The surface covered by this 88-residue minibinder takes in a beta strand, short helical stretches and the neighbouring loops of a beta-hydroxyacyl-ACP dehydratase from Clostridia, an enzyme of fatty acid synthesis. All structures and outcomes here were computed by a prediction model, and none was measured experimentally.

Target sequence: MSFIMVDRVCEVNASSIKTIKLLSIAEPVYEIHFPFFPVLPAVLLLENVKQSIDLFMKKNGEEGKVYFFNGIKKLKVYKALFPGDAIITEVSLTRKVDDYYLFDANIYNNEMIAAKLKEVKVVVGKENCIWEKELQSQD

Starting binder: SRADLILAMNYHNGILEIEMKRKGKKLVFTHTFTVEEIDDEAKEVVDNEIESLLVLHKIDFGYVPTAKVEYKPNNKVIITITFSPPPQ

Here is the predicted structure of the unmutated complex.
Amino acid sequence: MSFIMVDRVCEVNASSIKTIKLLSIAEPVYEIHFPFFPVLPAVLLLENVKQSIDLFMKKNGEEGKVYFFNGIKKLKVYKALFPGDAIITEVSLTRKVDDYYLFDANIYNNEMIAAKLKEVKVVVGKENCIWEKELQSQD
Amino acid sequence: SRADLILAMNYHNGILEIEMKRKGKKLVFTHTFTVEEIDDEAKEVVDNEIESLLVLHKIDFGYVPTAKVEYKPNNKVIITITFSPPPQ
């Protein structure tokens, strides 16, 4: 199942991206979560940030390079989000080193913080997804 | 109510924290929250949330998803979703 979690890029520059997603009752996720009480699953906020970072990398990444998510330190959710809500996501580049990027993200609804993501790690990749090939934890 | 349990599980009475960590050859997602009371209704809602999370956590690289739930003192619930390599 594939979820579209970004509707539009509002702003993008060398160190940040701002996106918007309008939550709609028509989206298939609410057939699962939950038919009697449609509410955005918190894990789709992670997908929203991942897709925002993909768009950031399309505009700011190096030609011929592939980028993969390699983890997050934390996603904190502060309020429930429902169909009919809009979310504004602001992702900031906090570190760029040889083999990876780190991002922080804030997600807003009605100008109030709805979620924060810390240390979203993106690696400059190989054709295989690094997530599944390297299960060794050094952290 | 079921709605109240879902809100508690995802948002109310605190911050839902989701951590993703690499642990050996496994990727581990941890969801921690507190409910008002751990009873049969709460356990049913938690089971439904686990099913939804497994559907939503798709990984294409030959990993087998599993989930574990722990019911802790003070009505604390911990859901752990683990992606492991296939058995040999």

The binder met this surface with its two helices, its first strand and the loop leading into that strand. In each round, a script made one or two swaps in the best binder so far, called the baseline.

Round 1 tried Y11R+Y63E. Binder Tyr11, in the loop after the first helix, hydrogen-bonded to the backbone of target Leu40 and lay against Val77, Lys79 and Ala80. Binder Tyr63, in a later loop, grazed target Trp131 and Glu134. Predicted binding was essentially unchanged, and the baseline stayed. Arg11 only brushed the target, Glu63 had no lasting contact, and binder Asn10 picked up target Val39. The tyrosines' contacts apparently brought little net benefit.

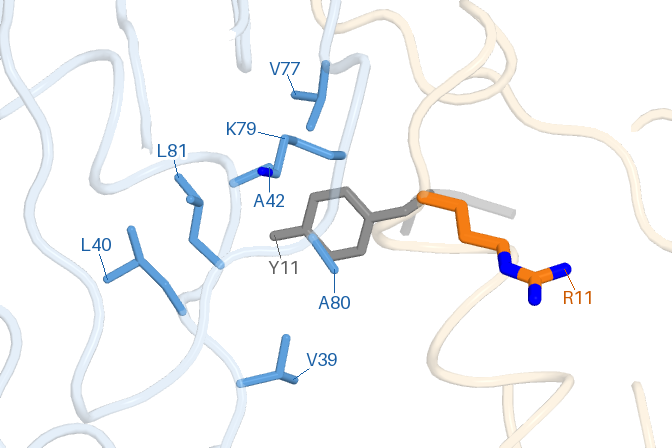
Y11R near target Leu40, Val77, Lys79 and Ala80, with the old side chain gray, the new one orange and target residues blue. The close-ups each come from a single predicted structure, whose polar contacts are dashed; the text follows the consensus of the predictions, so the two can differ.

Round 2 made I18F in the first strand, where the isoleucine rested on target Ala42 and Leu75 and shared a backbone hydrogen bond with the latter. The variant ranked lower. It could not be placed reliably, so one can only infer that the ring was too bulky for this spot.

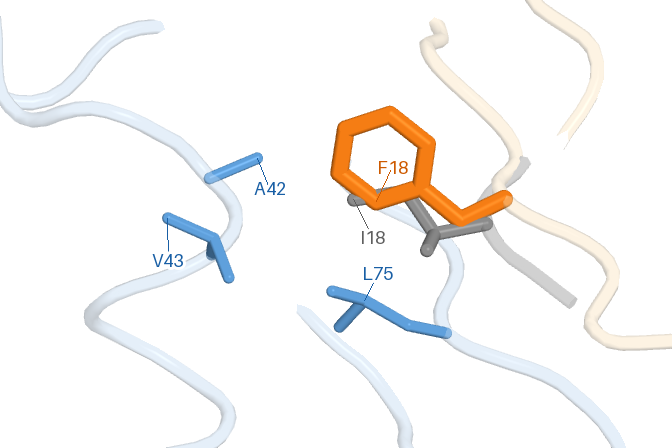
I18F beside target Ala42, Val43 and Leu75.

Round 3 shortened two acidic side chains with E19D+E49D. Binder Glu19, in the first strand, skimmed target Lys73, while Glu49, in the binder's second helix, hydrogen-bonded to target His33. The result was a predicted loss, with no dependable model of the complex. Aspartate may fall short of the histidine, though either swap could be responsible.

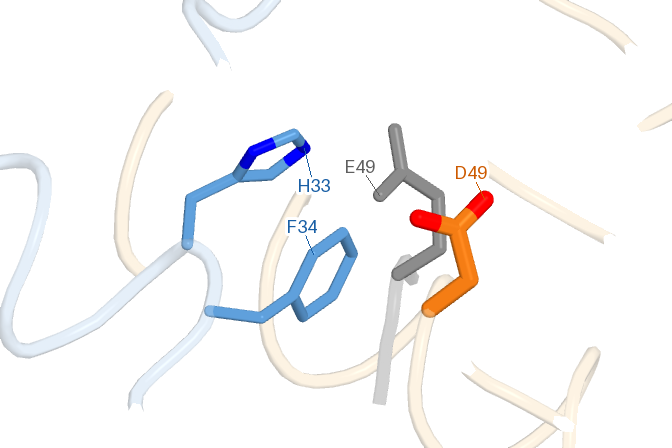
E49D with target His33 and Phe34.

Round 4 put L53K+L56K into the second helix. Binder Leu53 had touched target Val43, and binder Leu56 had touched target Phe3 and Pro41. This pair was far inferior by the score. No trustworthy pose emerged, but burying charged groups against nonpolar side chains is costly and is the likely explanation.

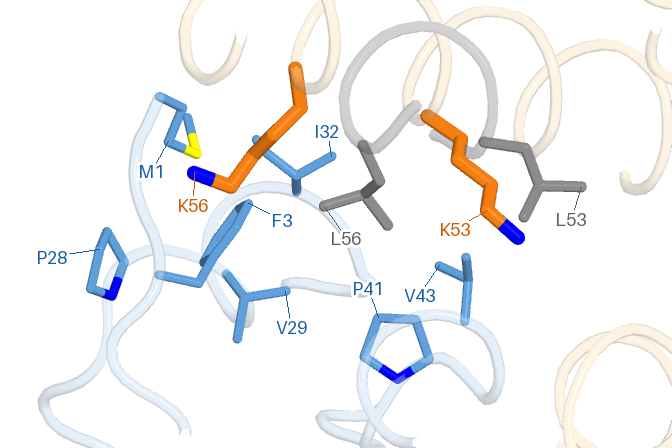
L53K+L56K laid onto the earlier design's pose, near target Phe3, Pro41 and Val43.

Round 5 tested Y11G, removing the ring that reached target Leu40, Val77, Lys79 and Ala80. It gave a large predicted gain and became the baseline. Gly11 formed a backbone hydrogen bond with target Lys79. Nearby, binder Asn10 bonded to the backbone of target Ala42, and the backbone of binder Gly14 bonded to target Lys76 and Tyr78. Glycine takes little room and allows unusual backbone angles, which probably let the loop settle close enough for these bonds.

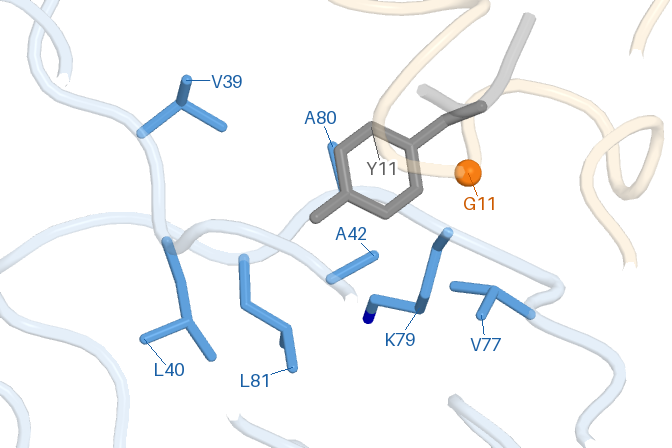
Y11G among target Leu40, Ala42, Val77 and Lys79.

Round 6 changed the same loop with G11D+L16W. Binder Gly11 had its bond to target Lys79, and binder Leu16 held target Val77 through both side chain and backbone. The variant ranked far lower. Trp16 kept that hold and added target Ala42, but Asp11 lost steady contact, and the new bonds from binder Asn10 and Gly14 vanished. Gains elsewhere, including a salt bridge from binder Glu17 to target Lys74, did not compensate. Either larger residue may have unseated the loop.

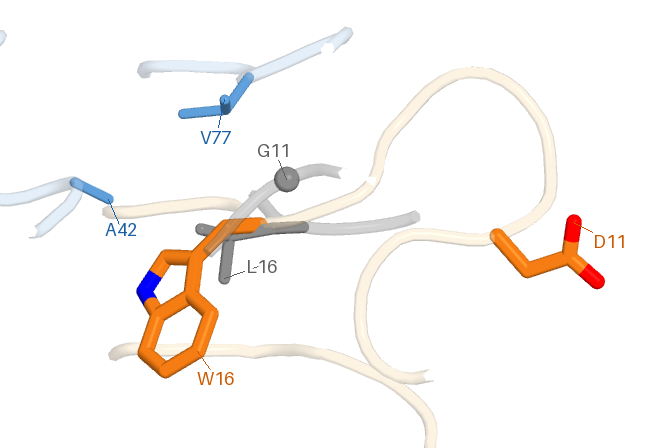
G11D+L16W with target Ala42 and Val77.

Round 7 brought N10Q+E49Y. Binder Asn10, at the end of the first helix, bonded to the backbone of target Ala42, while binder Glu49 touched and hydrogen-bonded to target His33. Predicted binding was sharply reduced. Gln10 kept its bond and also met target His33 and Val39, whereas Tyr49 leaned on the histidine without bonding. Binder Met20 and Phe29 lost target Lys50 and Val43, respectively. Crowding around the histidine or the missing bond could explain the drop.

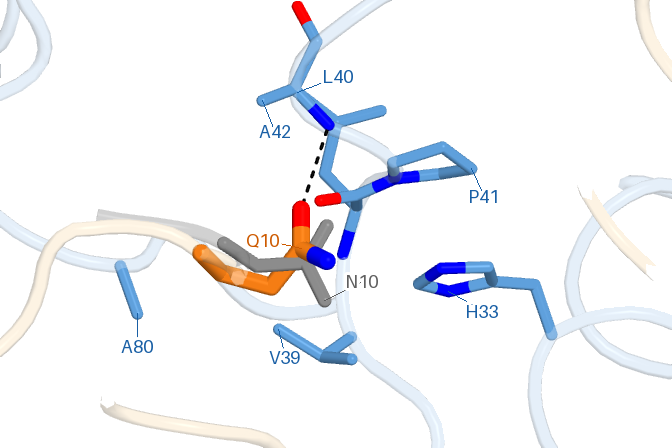
N10Q near target His33, Val39 and Ala42.

Round 8 tried D60L+Y63G. Binder Asp60, in the second helix, touched target Ser2 and sat near the similarly charged Glu47, while binder Tyr63 rested on target Trp131. The pair was superior by the score and was carried forward. Leu60 nestled against target Phe3, Val43, Leu44 and Glu47, and Gly63 had no stable contact. Among other shifts, binder His57 reached target Val43 and binder Met20 reached target Phe69. Trading charge repulsion for nonpolar packing is a plausible reason, although neither swap was tested alone.

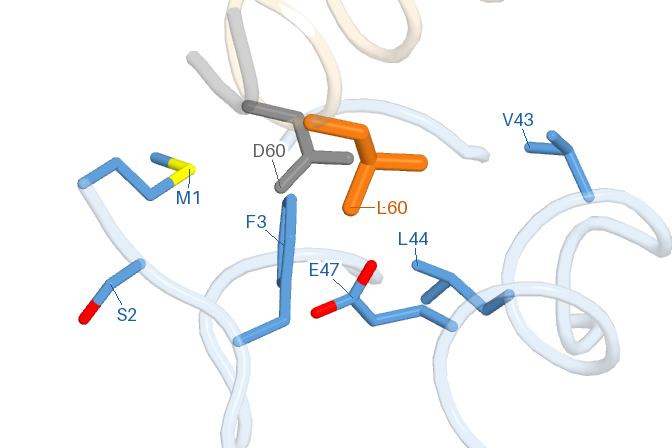
D60L among target Phe3, Val43, Leu44 and Glu47.

Round 9 added a methyl group with G11A, where the glycine backbone bonded to target Lys79. This was a predicted loss. Ala11 touched target Val77 instead, and the bonds from binder Asn10 to target Ala42 and from binder Gly14 to target Tyr78 disappeared. Even a tiny side chain seemed to disturb the loop's fit.

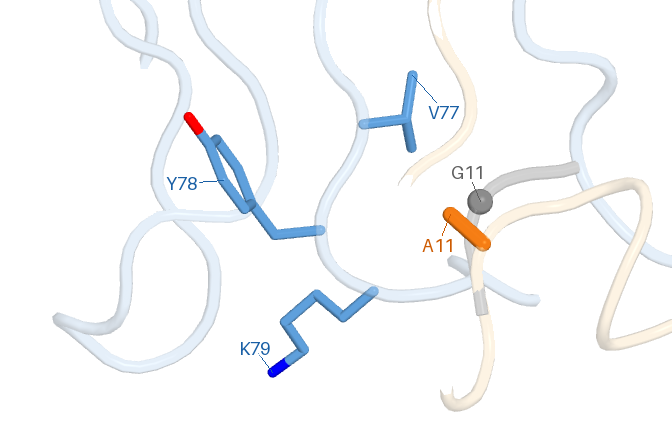
G11A beside target Val77, Tyr78 and Lys79.

Round 10 made L7Q in the first helix, whose leucine lay against target Phe37 and Phe82. The variant ranked lower. Gln7 still touched both rings and added target Ala80, so the likely cause was chemical: a polar amide gives up favorable contact with water when it lies on such a nonpolar patch.

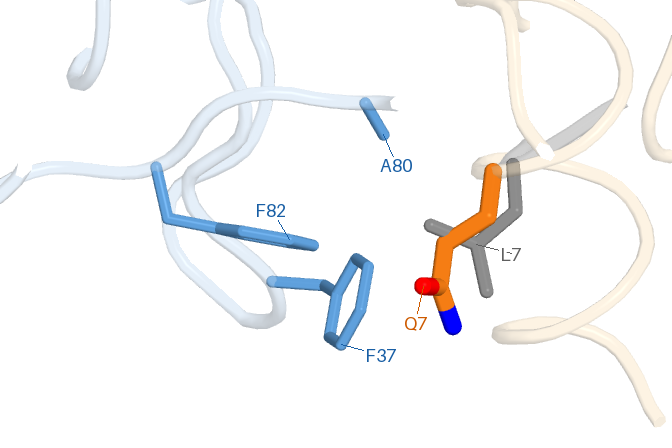
L7Q with target Phe37, Ala80 and Phe82.

Round 11 combined H12G+S52V. Binder His12, in the loop, grazed target Tyr78 and Ala80. Binder Ser52, in the second helix, bonded to the backbone of target Ile32 and touched Phe34. Predicted binding was improved, making this the baseline. Val52 lay across target Ile32, His33 and Phe34, Gly12 made only glancing contact, and binder Gly14 lost its bond to target Tyr78. Valine may suit this largely nonpolar patch and glycine may relax the loop, but their shares cannot be separated.

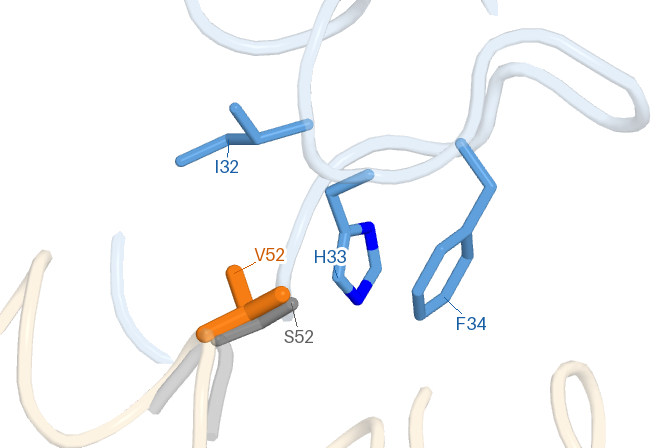
S52V next to target Ile32, His33 and Phe34.

Round 12 tested L56F+L60A. Binder Leu56 covered target Phe3, Val29, Pro41 and Val43, and binder Leu60 covered target Phe3, Val43, Leu44 and Glu47. The pair was inferior by the score. Phe56 retained its partners and added target His33, while Ala60 merely brushed target Glu47 and Lys50. The packing lost at position 60 may have mattered, or the ring may have fitted poorly.

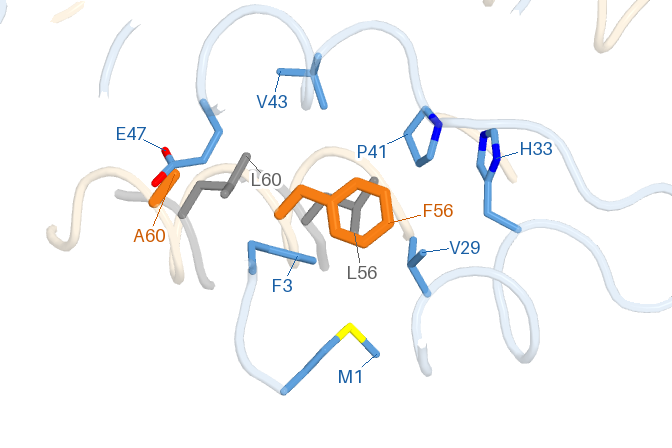
L56F+L60A near target Phe3, His33, Val43 and Glu47.

Round 13 placed A3K early in the first helix, where alanine touched target Phe37. It ranked about level and was not kept. Lys3 touched the same ring, presumably with the hydrocarbon part of its side chain. The salt bridge from binder Glu17 to target Lys76 was lost at no evident cost.

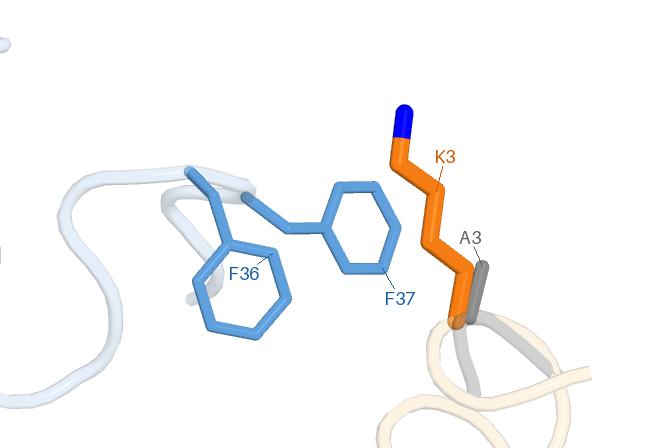
A3K beside target Phe36 and Phe37.

Round 14 tried I15D at a loop position that only skimmed target Lys76 and Val77. Predicted binding held about steady, so the baseline remained. Asp15 was just as peripheral, which probably explains the tolerance. Elsewhere, binder Arg22 met target Phe68.

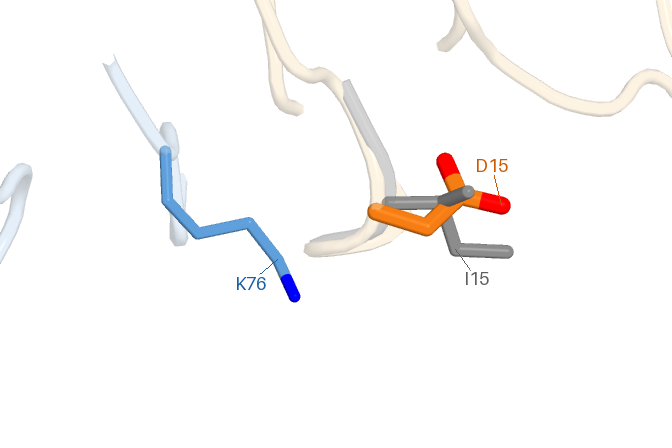
I15D with target Lys76.

Round 15 made F29A+Q88L. Binder Phe29, in the second strand, touched target Leu46, while the binder's terminal Gln88 had no regular partner. There was no clear predicted gain or loss, and neither swap was retained. Ala29 lost contact, Leu88 reached target Phe68 and Lys133, and binder Met20 took up target Leu46. These changes may have offset one another.

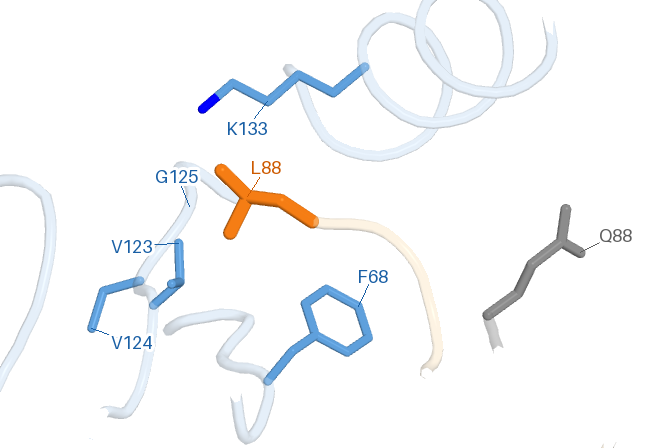
Q88L near target Phe68 and Lys133, with the old binder laid onto the new pose.

Round 16 tested L56I, reshaping the side chain that covered target Phe3, Val29, Pro41 and Val43. The variant was comparable by the score, and leucine stayed. Ile56 kept only target Phe3 and Pro41, suggesting that a similarly sized nonpolar group on those residues was enough.

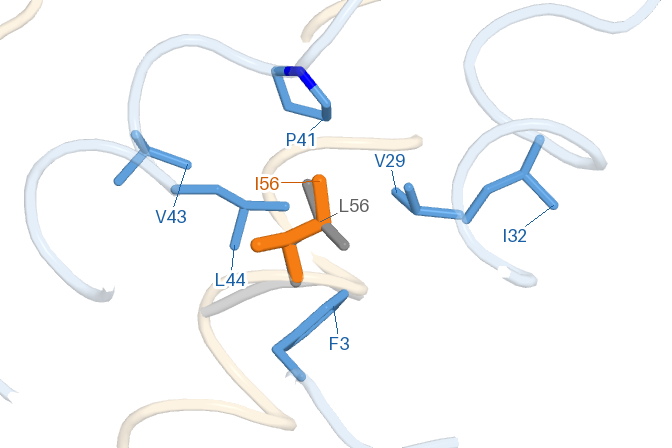
L56I among target Phe3, Val29, Pro41 and Val43.

Round 17 introduced L16S, where leucine both lay against target Val77 and bonded to its backbone. A large predicted loss followed. Ser16 preserved the hydrogen bond but gave up the side-chain contact, and a new backbone bond from binder Gly11 to target Ala80 did not make up for it. The leucine probably anchors the loop and shields the paired backbones from water.

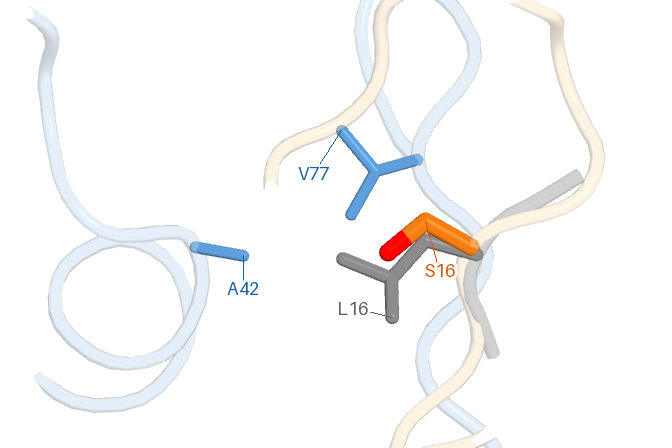
L16S with target Ala42 and Val77.

Round 18 tried G12D, at a glycine that lightly touched target Lys79 and Ala80. It ranked lower. Asp12 also made only faint contact, and binder Gly14 even regained its bond to target Tyr78, so the contacts do not explain the result. The loop may simply favor glycine's flexibility here.

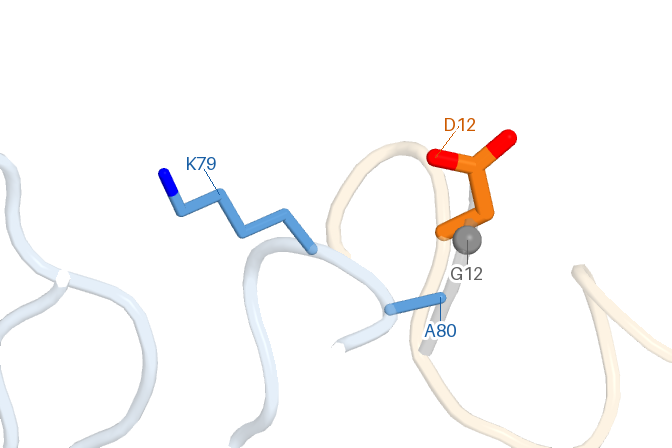
G12D beside target Lys79 and Ala80.

The best design overall was the baseline from round 11, carrying Y11G+H12G+S52V+D60L+Y63G. It ranked far higher than the start, and its interface was predicted with confidence.

Final binder: SRADLILAMNGGNGILEIEMKRKGKKLVFTHTFTVEEIDDEAKEVVDNEIEVLLVLHKILFGGVPTAKVEYKPNNKVIITITFSPPPQ

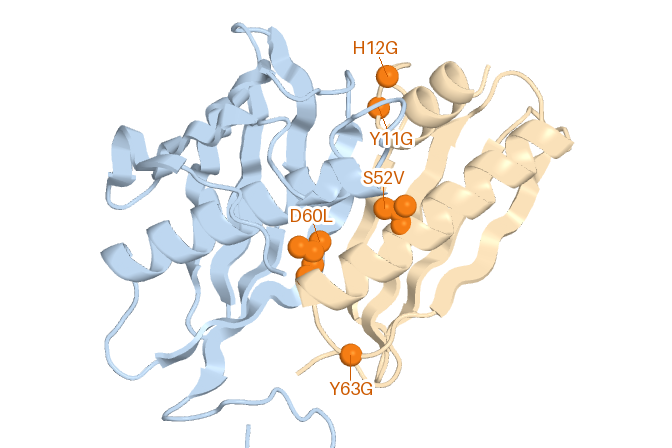
The whole final complex, with the target pale blue, the binder pale orange and side chains that differ from the start as orange spheres.

Against this target, the predictions favor a binder that pairs its backbone with the stretch from target Ile72 to Lys79, through binder positions 11, 16, 18 and 20. They prefer glycine at 11 and probably at 12, leucine at 16 over target Val77, and isoleucine at 18 against target Ala42 and Leu75.

They also favor medium-sized nonpolar side chains on the binder's helices: leucine at 7 for target Phe37 and Phe82, and leucine or isoleucine at 56 for target Phe3 and Pro41. Paired swaps support valine at 52 and leucine at 60, as well as keeping binder Asn10 and Glu49, both hydrogen-bonded to target His33 in the final model. Binder positions 3 and 15 tolerated the charges tried.

The clearest things to avoid, by these predictions, are a side chain at binder position 11, polar replacements at 7 or 16, aspartate at 12 and phenylalanine at 18. Less certainly, they argue against lysines on the second helix's nonpolar face and an acid facing target Glu47.